# Variants of a minibinder against a Planococcus acetyltransferase

A tyrosine on one helix of the target, an acetyltransferase from Planococcus, stood out in the binding site because all three helices of the 85-residue starting minibinder touched it. Every structure and outcome described here was computed, and none was measured in an experiment.

Target sequence: MPFVQTERLSLVTFTVEMMQAAIINKSELSSVSSYQVADEYPSELYKEIIPYKLKRYSVYPDEVEWEGIIIHKLDQTIIGDMGFRKTSEEKSQLELGYSIVPSYQGFGYATEMAQAMVKWGLKQKGITSIVASCDSSNIASMRVLQKAGLIEIKEKHDKKYWSIEK

Starting binder sequence: MTEEEKELFVSALAAVYLAKSETGDEYEAYKEARDHLKRVIKAVEKLLKSQDHFFVETDLEEAKEVLKVGEKEVKKAKKRKKKRS

The two are predicted to dock like this:
């Protein structure tokens, strides 16, 4: 169960129970997690994906440990998510994904947590690299990845691919 | 996922729809499960193009493979329905 802290943020596991609550409504997620929930979390698109993830974690329960939610410490509010998925090509490689709700963007939170998560992820047993991809027009994500120490390694089909080795 | 794990995943999803069904129609339950997988894929594709800082390519690849198995399971369920009435 990963637990990562920064100056302004905490990352806690996005448990199966929290995912079940999130597809019901924000009040249920708040009740199960004991945190406040930002107005835009989770997105409607992510709500479509959560039931698929729940079924996946019934098959691979240990992999939920890579799923994190981001807590803003000062107001004890869920403001986004950040986590890893082992890639299908290499089990020693983690793929980073994250989101921050619009009302909490522009404060450096994505970078702050990404820096901590990259450091934490590279220390995990059997992990040798972290990768990410973003749309070529997504300037904000490119800055986050660069500041977290990832280096652009290629561009394909309007996407840029990033990696950090250790 | 192995082929067997994908088959189990699809049947587990169909079981959710079967439990909600007033008719108990297995074929319809598998079609609902297949359609649900299509919605997941569309949602992931939209998120991957989003400026919301979300990266899930590995999940997209997996969901597409599970959908291929879902299509096969719908066909099998259709055959089982035709065989007996």
């Amino acid at each position: 169960m990963p637990f990562v802290q920064t100056e302004r943020l905490s990352l806690v596991t996005f448990t199966v129970e929290m995912m079940q609550a999130a597809i019901i409504n924000k009040s249920e997620l708040s009740s199960v997690s004991s945190y406040q929930v930002a107005d835009e979390y989770p997105s409607e698109l992510y709500k479509e994906i959560i039931p698929y993830k729940l079924k996946r974690y019934s098959v691979y329960p240990d992999e939920v440990e890579w799923e994190g939610i981001i807590i803003h410490k000062l107001d004890q509010t869920i403001i986004g998510d950040m986590g890893f998925r082992k890639t299908s090509e290499e089990k020693s490689q983690l793929e980073l994904g994250y989101s921050i709700v619009p009302s909490y963007q522009g404060f450096g939170y994505a970078t702050e947590m990404a820096q901590a998560m990259v450091k934490w992820g590279l220390k995990q047993k059997g992990i040798t690299s972290i990768v990410a991809s973003c749309d070529s027009s997504n300037i904000a994500s490119m800055r986050v990845l660069q500041k977290a120490g990832l280096i652009e390694i290629k561009e394909k089909h309007d996407k840029k691919y990033w990696s950090i080795e250790k | 996922m192995t082929e067997e794990e994908k088959e189990l995943f699809v049947s587990a999803l169909a079981a959710v729809y079967l439990a909600k069904s007033e008719t108990g129609d297995e074929y319809e339950a598998y079609k609902e499960a297949r359609d649900h997988l299509k919605r997941v894929i569309k949602a992931v594709e939209k998120l991957l193009k989003s400026q919301d800082h979300f990266f899930v390519e590995t999940d997209l690849e997996e969901a597409k493979e599970v959908l291929k198995v879902g299509e096969k399971e719908v066909k099998k369920a259709k055959k089982r329905k035709k065989k007996r009435s």

That tyrosine was target Tyr52. Binder helix 2 also lay along target Leu45 and Ile49, the following loop reached target Tyr98, and helix 3 formed salt bridges with target Arg56 and Arg85. Each trial edited the running best, initially the starting binder, and edits were carried forward only where stated.

Trial 1. Our model estimated that Asp52Met/Ala63Met did not appreciably change binding. Binder loop residue 52 only grazed target Tyr98 and Ser99 in either form. In helix 3, Met63 rested against target Tyr52 as alanine had, suggesting room for a flexible, uncharged side chain.

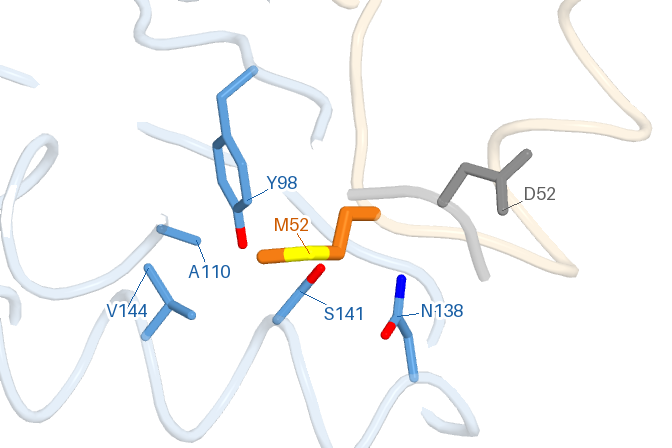
Asp52Met is shown near target Tyr98, Asn138 and Ser141, with the old side chain gray, the new one orange and target residues blue. In every panel, a dashed line is a polar contact in that particular model; the description keeps to bonds found in a majority of the models.

Trial 2. The Ala12Gly variant showed improved predicted binding and became the running best. This helix 1 position made only marginal contact with target Lys55 before and after, so its own contacts did not explain the gain. Elsewhere, binder His36 and Phe54 newly met target Pro51 and Leu96, respectively, hinting at an indirect effect.

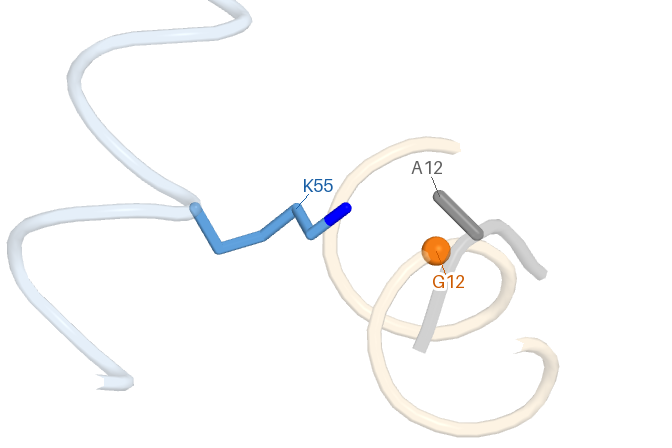
Ala12Gly is shown beside target Lys55.

Trial 3. Introduced into the running best, His53Glu produced no net change in computed binding. Both loop residues lay against target Ser99 and hydrogen-bonded to target Asn138 through the backbone. The added negative charge formed no salt bridge.

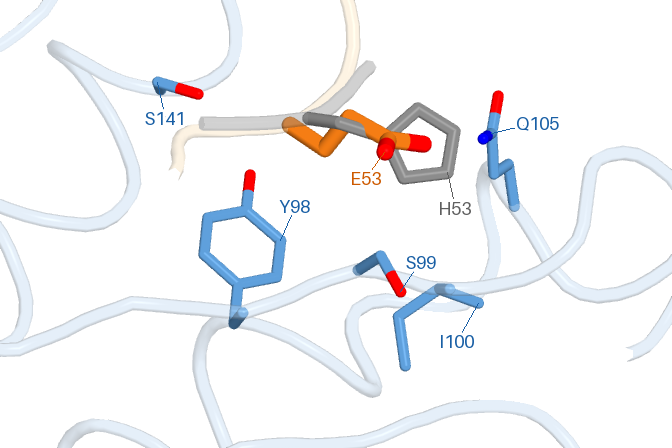
His53Glu is shown with target Tyr98, Ser99 and Gln105.

Trial 4. Ser50Asn yielded a binder predicted to be about equivalent to the running best. At the end of helix 2, asparagine kept serine's backbone hydrogen bond to target Asn138, a type of contact that needs no particular side chain.

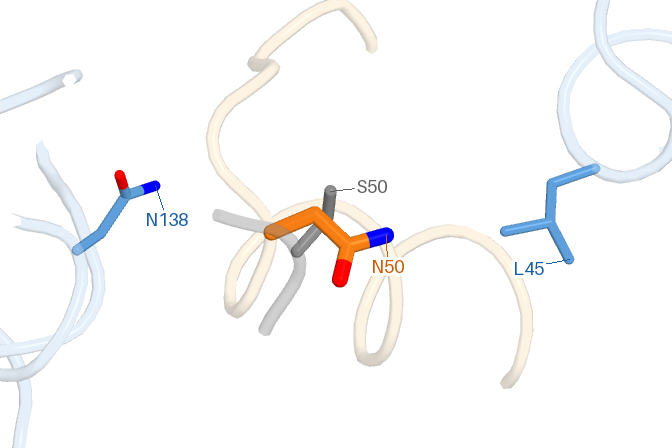
Ser50Asn is shown with target Leu45 and Asn138.

Trial 5. The binder bearing His53Tyr performed like the running best in the predictions. Tyrosine stayed against target Ser99 but lost the backbone hydrogen bond to target Asn138. In this loop arrangement, the identity of residue 53 appeared to matter little.

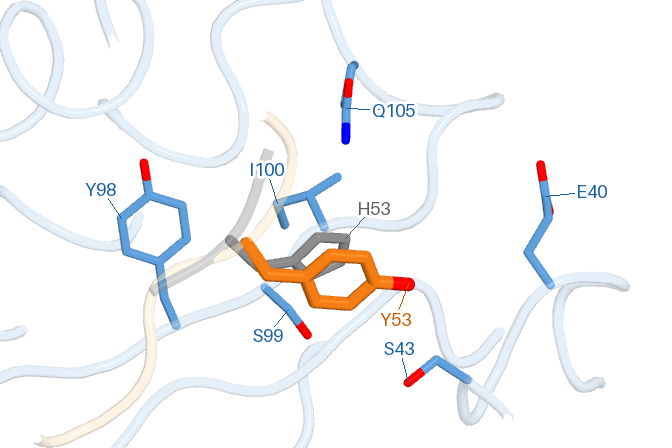
His53Tyr is shown with target Ser43, Tyr98 and Ser99.

Trial 6. Our model estimated that Ser50Phe left binding essentially unchanged. The ring added a nonpolar contact with target Leu45, and the backbone bond to target Asn138 persisted. Binder Gln51 lost its hydrogen bond to target Ser137, so gains and losses may have balanced.

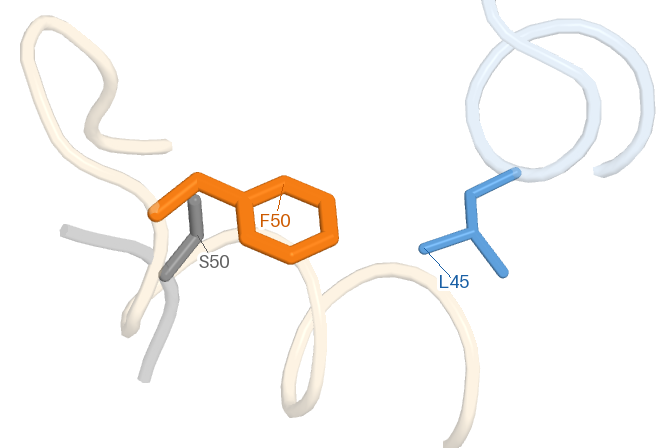
Ser50Phe is shown beside target Leu45.

Trial 7. The Val44Gly/His53Glu variant showed improved predicted binding, and both edits were carried forward. In helix 2, glycine gave up most of valine's contact with target Ile49, while binder Leu47 settled against target Tyr46 and Ile49. Residue 53 exchanged its contacts with target Ser99 and Asn138 for a backbone-to-backbone hydrogen bond with target Tyr98. Since His53Glu alone had been neutral, the gain apparently required Val44Gly, by itself or in combination, perhaps because removing bulk let the helix and loop reseat.

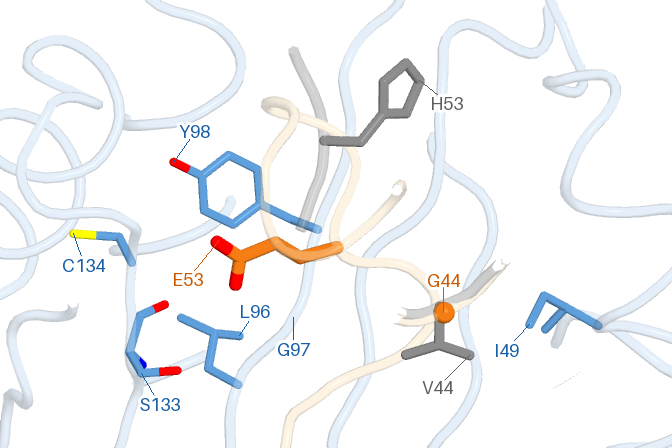
Val44Gly/His53Glu is shown with target Ile49, Gly97 and Tyr98, the old binder superimposed on the new pose.

Trial 8. Introduced into the running best, Thr58Asp produced a large loss in predicted binding. Threonine, early in helix 3, had touched target Arg85 and Thr87 and hydrogen-bonded to target Glu95. Aspartate gained a salt bridge to target Arg85 and hydrogen bonds to target Ser88, but replaced the side-chain bond to Glu95 with a close pairing of negative charges. That repulsion probably outweighed the additions.

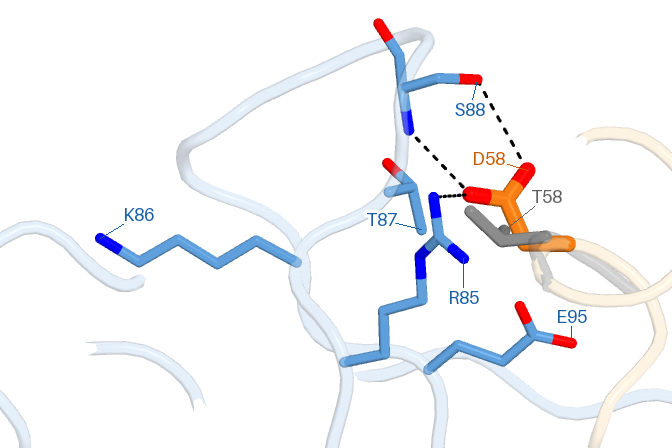
Thr58Asp is shown with target Arg85, Thr87, Ser88 and Glu95.

Trial 9. Phe54Gly yielded a binder predicted to be looser. The loop phenylalanine had nestled among target Phe14, Met19, Tyr46, Ile49 and Ile50, a hydrophobic pocket suited to an aromatic ring. Glycine merely brushed the region around target Tyr98, and the binder shifted position, consistent with the loss of an anchor.

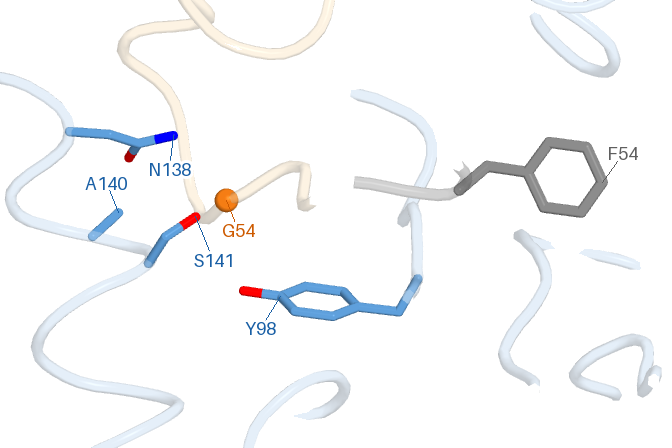
Phe54Gly is shown with target Tyr98, Asn138 and Ser141, the old binder superimposed on the new pose.

Trial 10. The binder bearing Gly12Glu/Leu37Trp was predicted to perform like the running best. Glu12 formed a salt bridge with target Lys55, which glycine had scarcely reached, and Trp37 in helix 2 retained leucine's contact with target Tyr52. Helix 1 lost packing against target Tyr52 and Tyr60, possibly offsetting the new bridge.

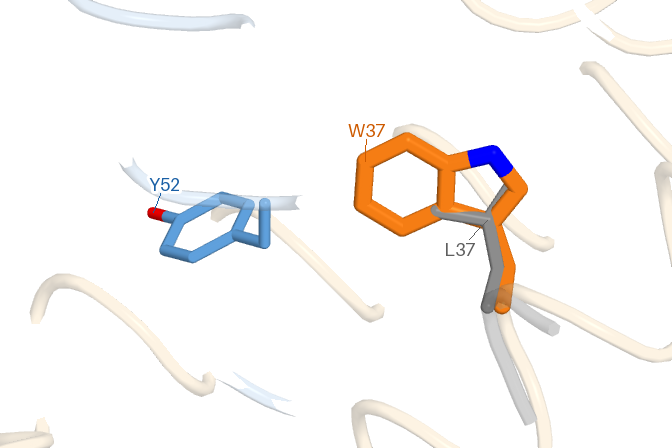
Leu37Trp is shown beside target Tyr52.

Trial 11. Our model estimated that Glu53Thr/Ala63Ile diminished binding. Residue 53 lost its backbone pairing with target Tyr98 and lay against target Ser99 instead. Ile63 still touched target Tyr52 but lacked alanine's backbone hydrogen bond to it. Both new side chains branch close to the backbone and may have constrained it, although their effects could not be separated.

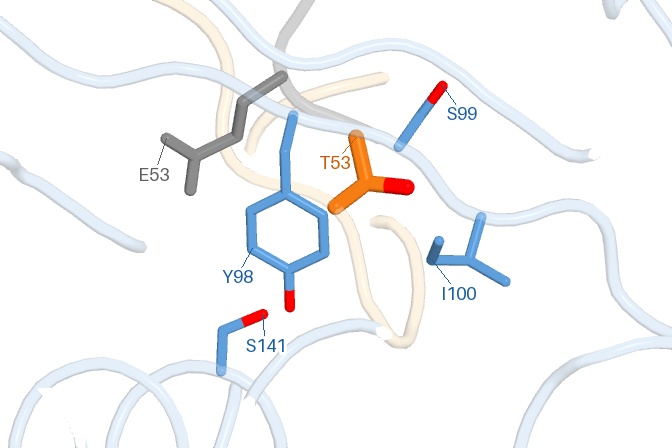
Glu53Thr is shown with target Tyr98 and Ser99, the old binder superimposed on the new pose.

Trial 12. The Ala63Arg variant showed greatly reduced predicted binding. Alanine had sat against target Tyr52, whereas the variant could not be placed reliably on the target, leaving its contacts unknown. Methionine had been tolerated here in trial 1, so length alone seemed an unlikely cause. A positive charge facing the region of target Arg56 and Arg85 was one possibility.

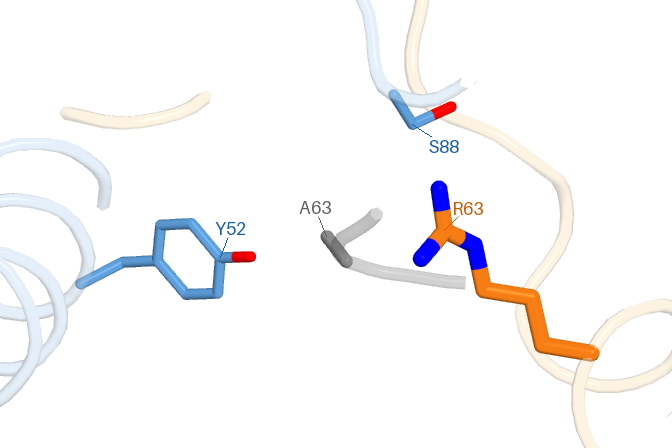
Ala63Arg is shown with target Tyr52 and Ser88, the variant superimposed on the earlier design's pose.

Trial 13. Introduced into the running best, Val56Asp produced a loss in computed binding. The loop valine had rested against target Arg85 and Glu95. Aspartate formed a salt bridge with the former but brought like charge close to the latter, and binder Glu57 and Thr58 lost their backbone bonds to that glutamate. As in trial 8, an added acid here appeared to cost more than it gained.

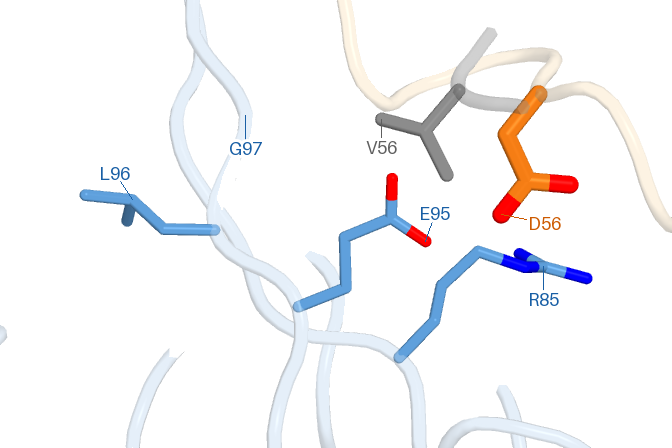
Val56Asp is shown with target Arg85 and Glu95.

Trial 14. Phe55Val yielded a binder expected to hold the target more loosely. This loop phenylalanine had covered target Ile49 and Tyr52, while valine reached neither and only skimmed target Ser133. The shorter side chain probably could not span that nonpolar patch.

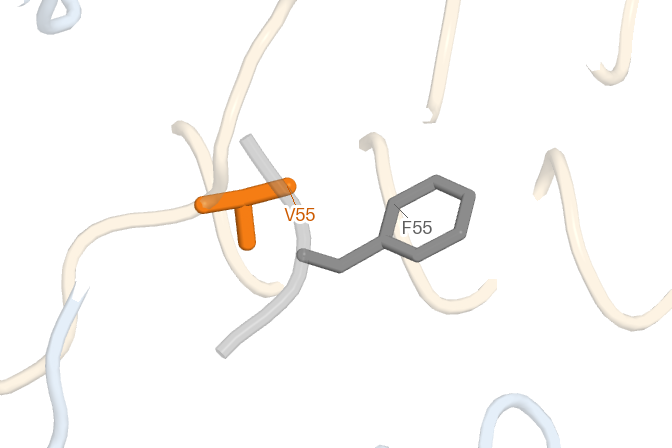
Phe55Val is shown with the old binder superimposed on the new pose and no target residue near enough to draw.

Trial 15. The binder bearing Phe9Val outperformed the running best in the predictions and replaced it. In helix 1, valine kept phenylalanine's contacts with target Tyr52 and Lys55 but not with target Arg56. The loop contacts also changed, with binder Gln51 gaining a hydrogen bond to target Ser141. A smaller side chain may have eased the fit against the target helix.

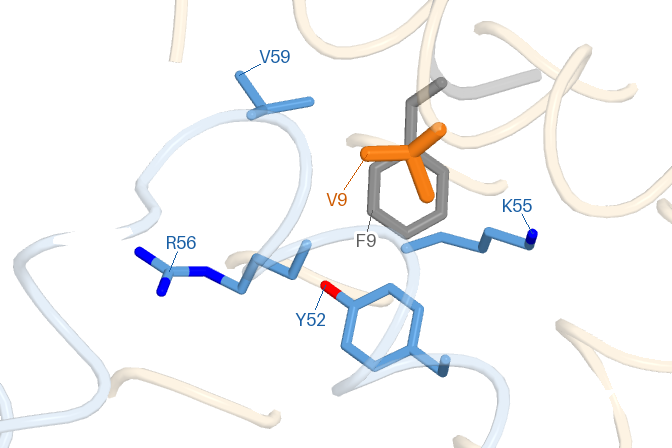
Phe9Val is shown with target Tyr52, Lys55 and Arg56.

Trial 16. Our model estimated that Asp52Gln/Val56Thr boosted binding, and both edits were kept. Residue 52 lost its charge and remained at the fringe of the interface, while binder Gln51 gained packing against target Tyr98. Thr56 preserved valine's contacts with target Arg85 and Glu95, where a similarly shaped but polar side chain may have suited the charged surroundings. Neither edit was tested alone, so neither could be credited.

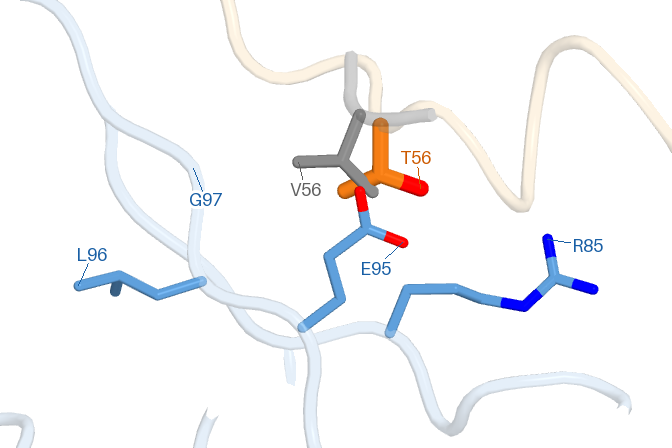
Val56Thr is shown with target Arg85 and Glu95.

Trial 17. The Asp59Gln variant showed sharply reduced predicted binding. Aspartate in helix 3 had formed a salt bridge with target Arg85, whereas neutral glutamine simply lay against it. The charge pair therefore seemed important, although several loop contacts also changed.

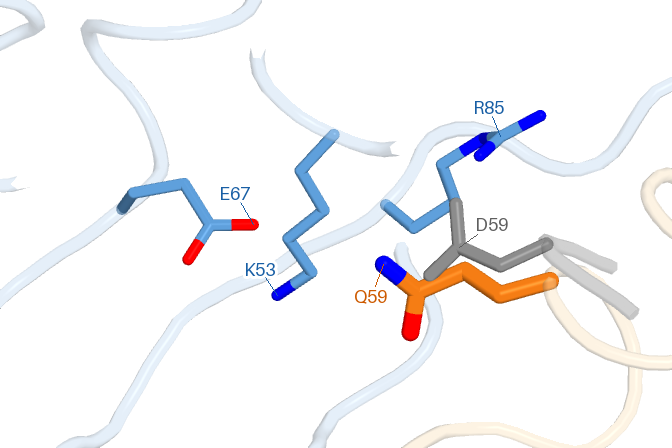
Asp59Gln is shown with target Lys53, Glu67 and Arg85.

Trial 18. Introduced into the running best, Val9Phe produced a large loss in predicted binding. The restored ring touched target Arg56 again, alongside target Tyr52 and Lys55, but binder Leu13 and Val66 lost contact with target Pro51 and Tyr52, respectively. Together with trial 15, this suggested that the ring hindered packing by the surrounding helices.

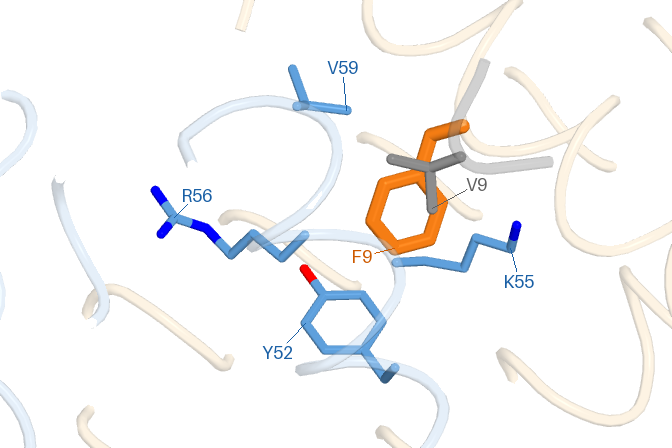
Val9Phe is shown with target Tyr52, Lys55 and Arg56.

The best design overall came from trial 16 and carried Phe9Val/Ala12Gly/Val44Gly/Asp52Gln/His53Glu/Val56Thr. It was predicted to bind far better than the starting design, and its interface was modelled with confidence.

Final binder sequence: MTEEEKELVVSGLAAVYLAKSETGDEYEAYKEARDHLKRVIKAGEKLLKSQQEFFTETDLEEAKEVLKVGEKEVKKAKKRKKKRS

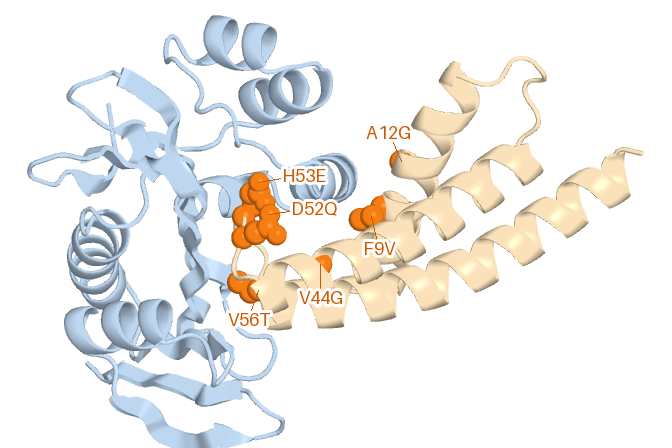
The whole final complex is shown with the target pale blue, the binder pale orange and the side chains that differ from the start as orange spheres.

Against this target, the predictions favored nonpolar coverage of target Leu45, Ile49 and Tyr52, supplied by binder Leu37, Val40, Ala43, Leu47 and Ala63. They also favored large hydrophobic rings at binder positions 54 and 55. In the final model, Phe54 lay against target strand residues including Phe84 and Gly97, having changed neighbors since trial 9, and Phe55 covered target Ile49. Smaller residues fared better at several helical binder positions: valine at 9, glycine rather than alanine at 12, and glycine at 44 when paired with Glu53.

Around target Arg85 and Glu95, the predictions favored an acid at binder position 59 and compact, uncharged residues such as threonine at 56 and 58. Binder position 50 tolerated both substitutions tried. The changes they disfavored were acids at 56 or 58, loss of the charge at 59, arginine at 63, phenylalanine at 9, and shrinking either loop phenylalanine.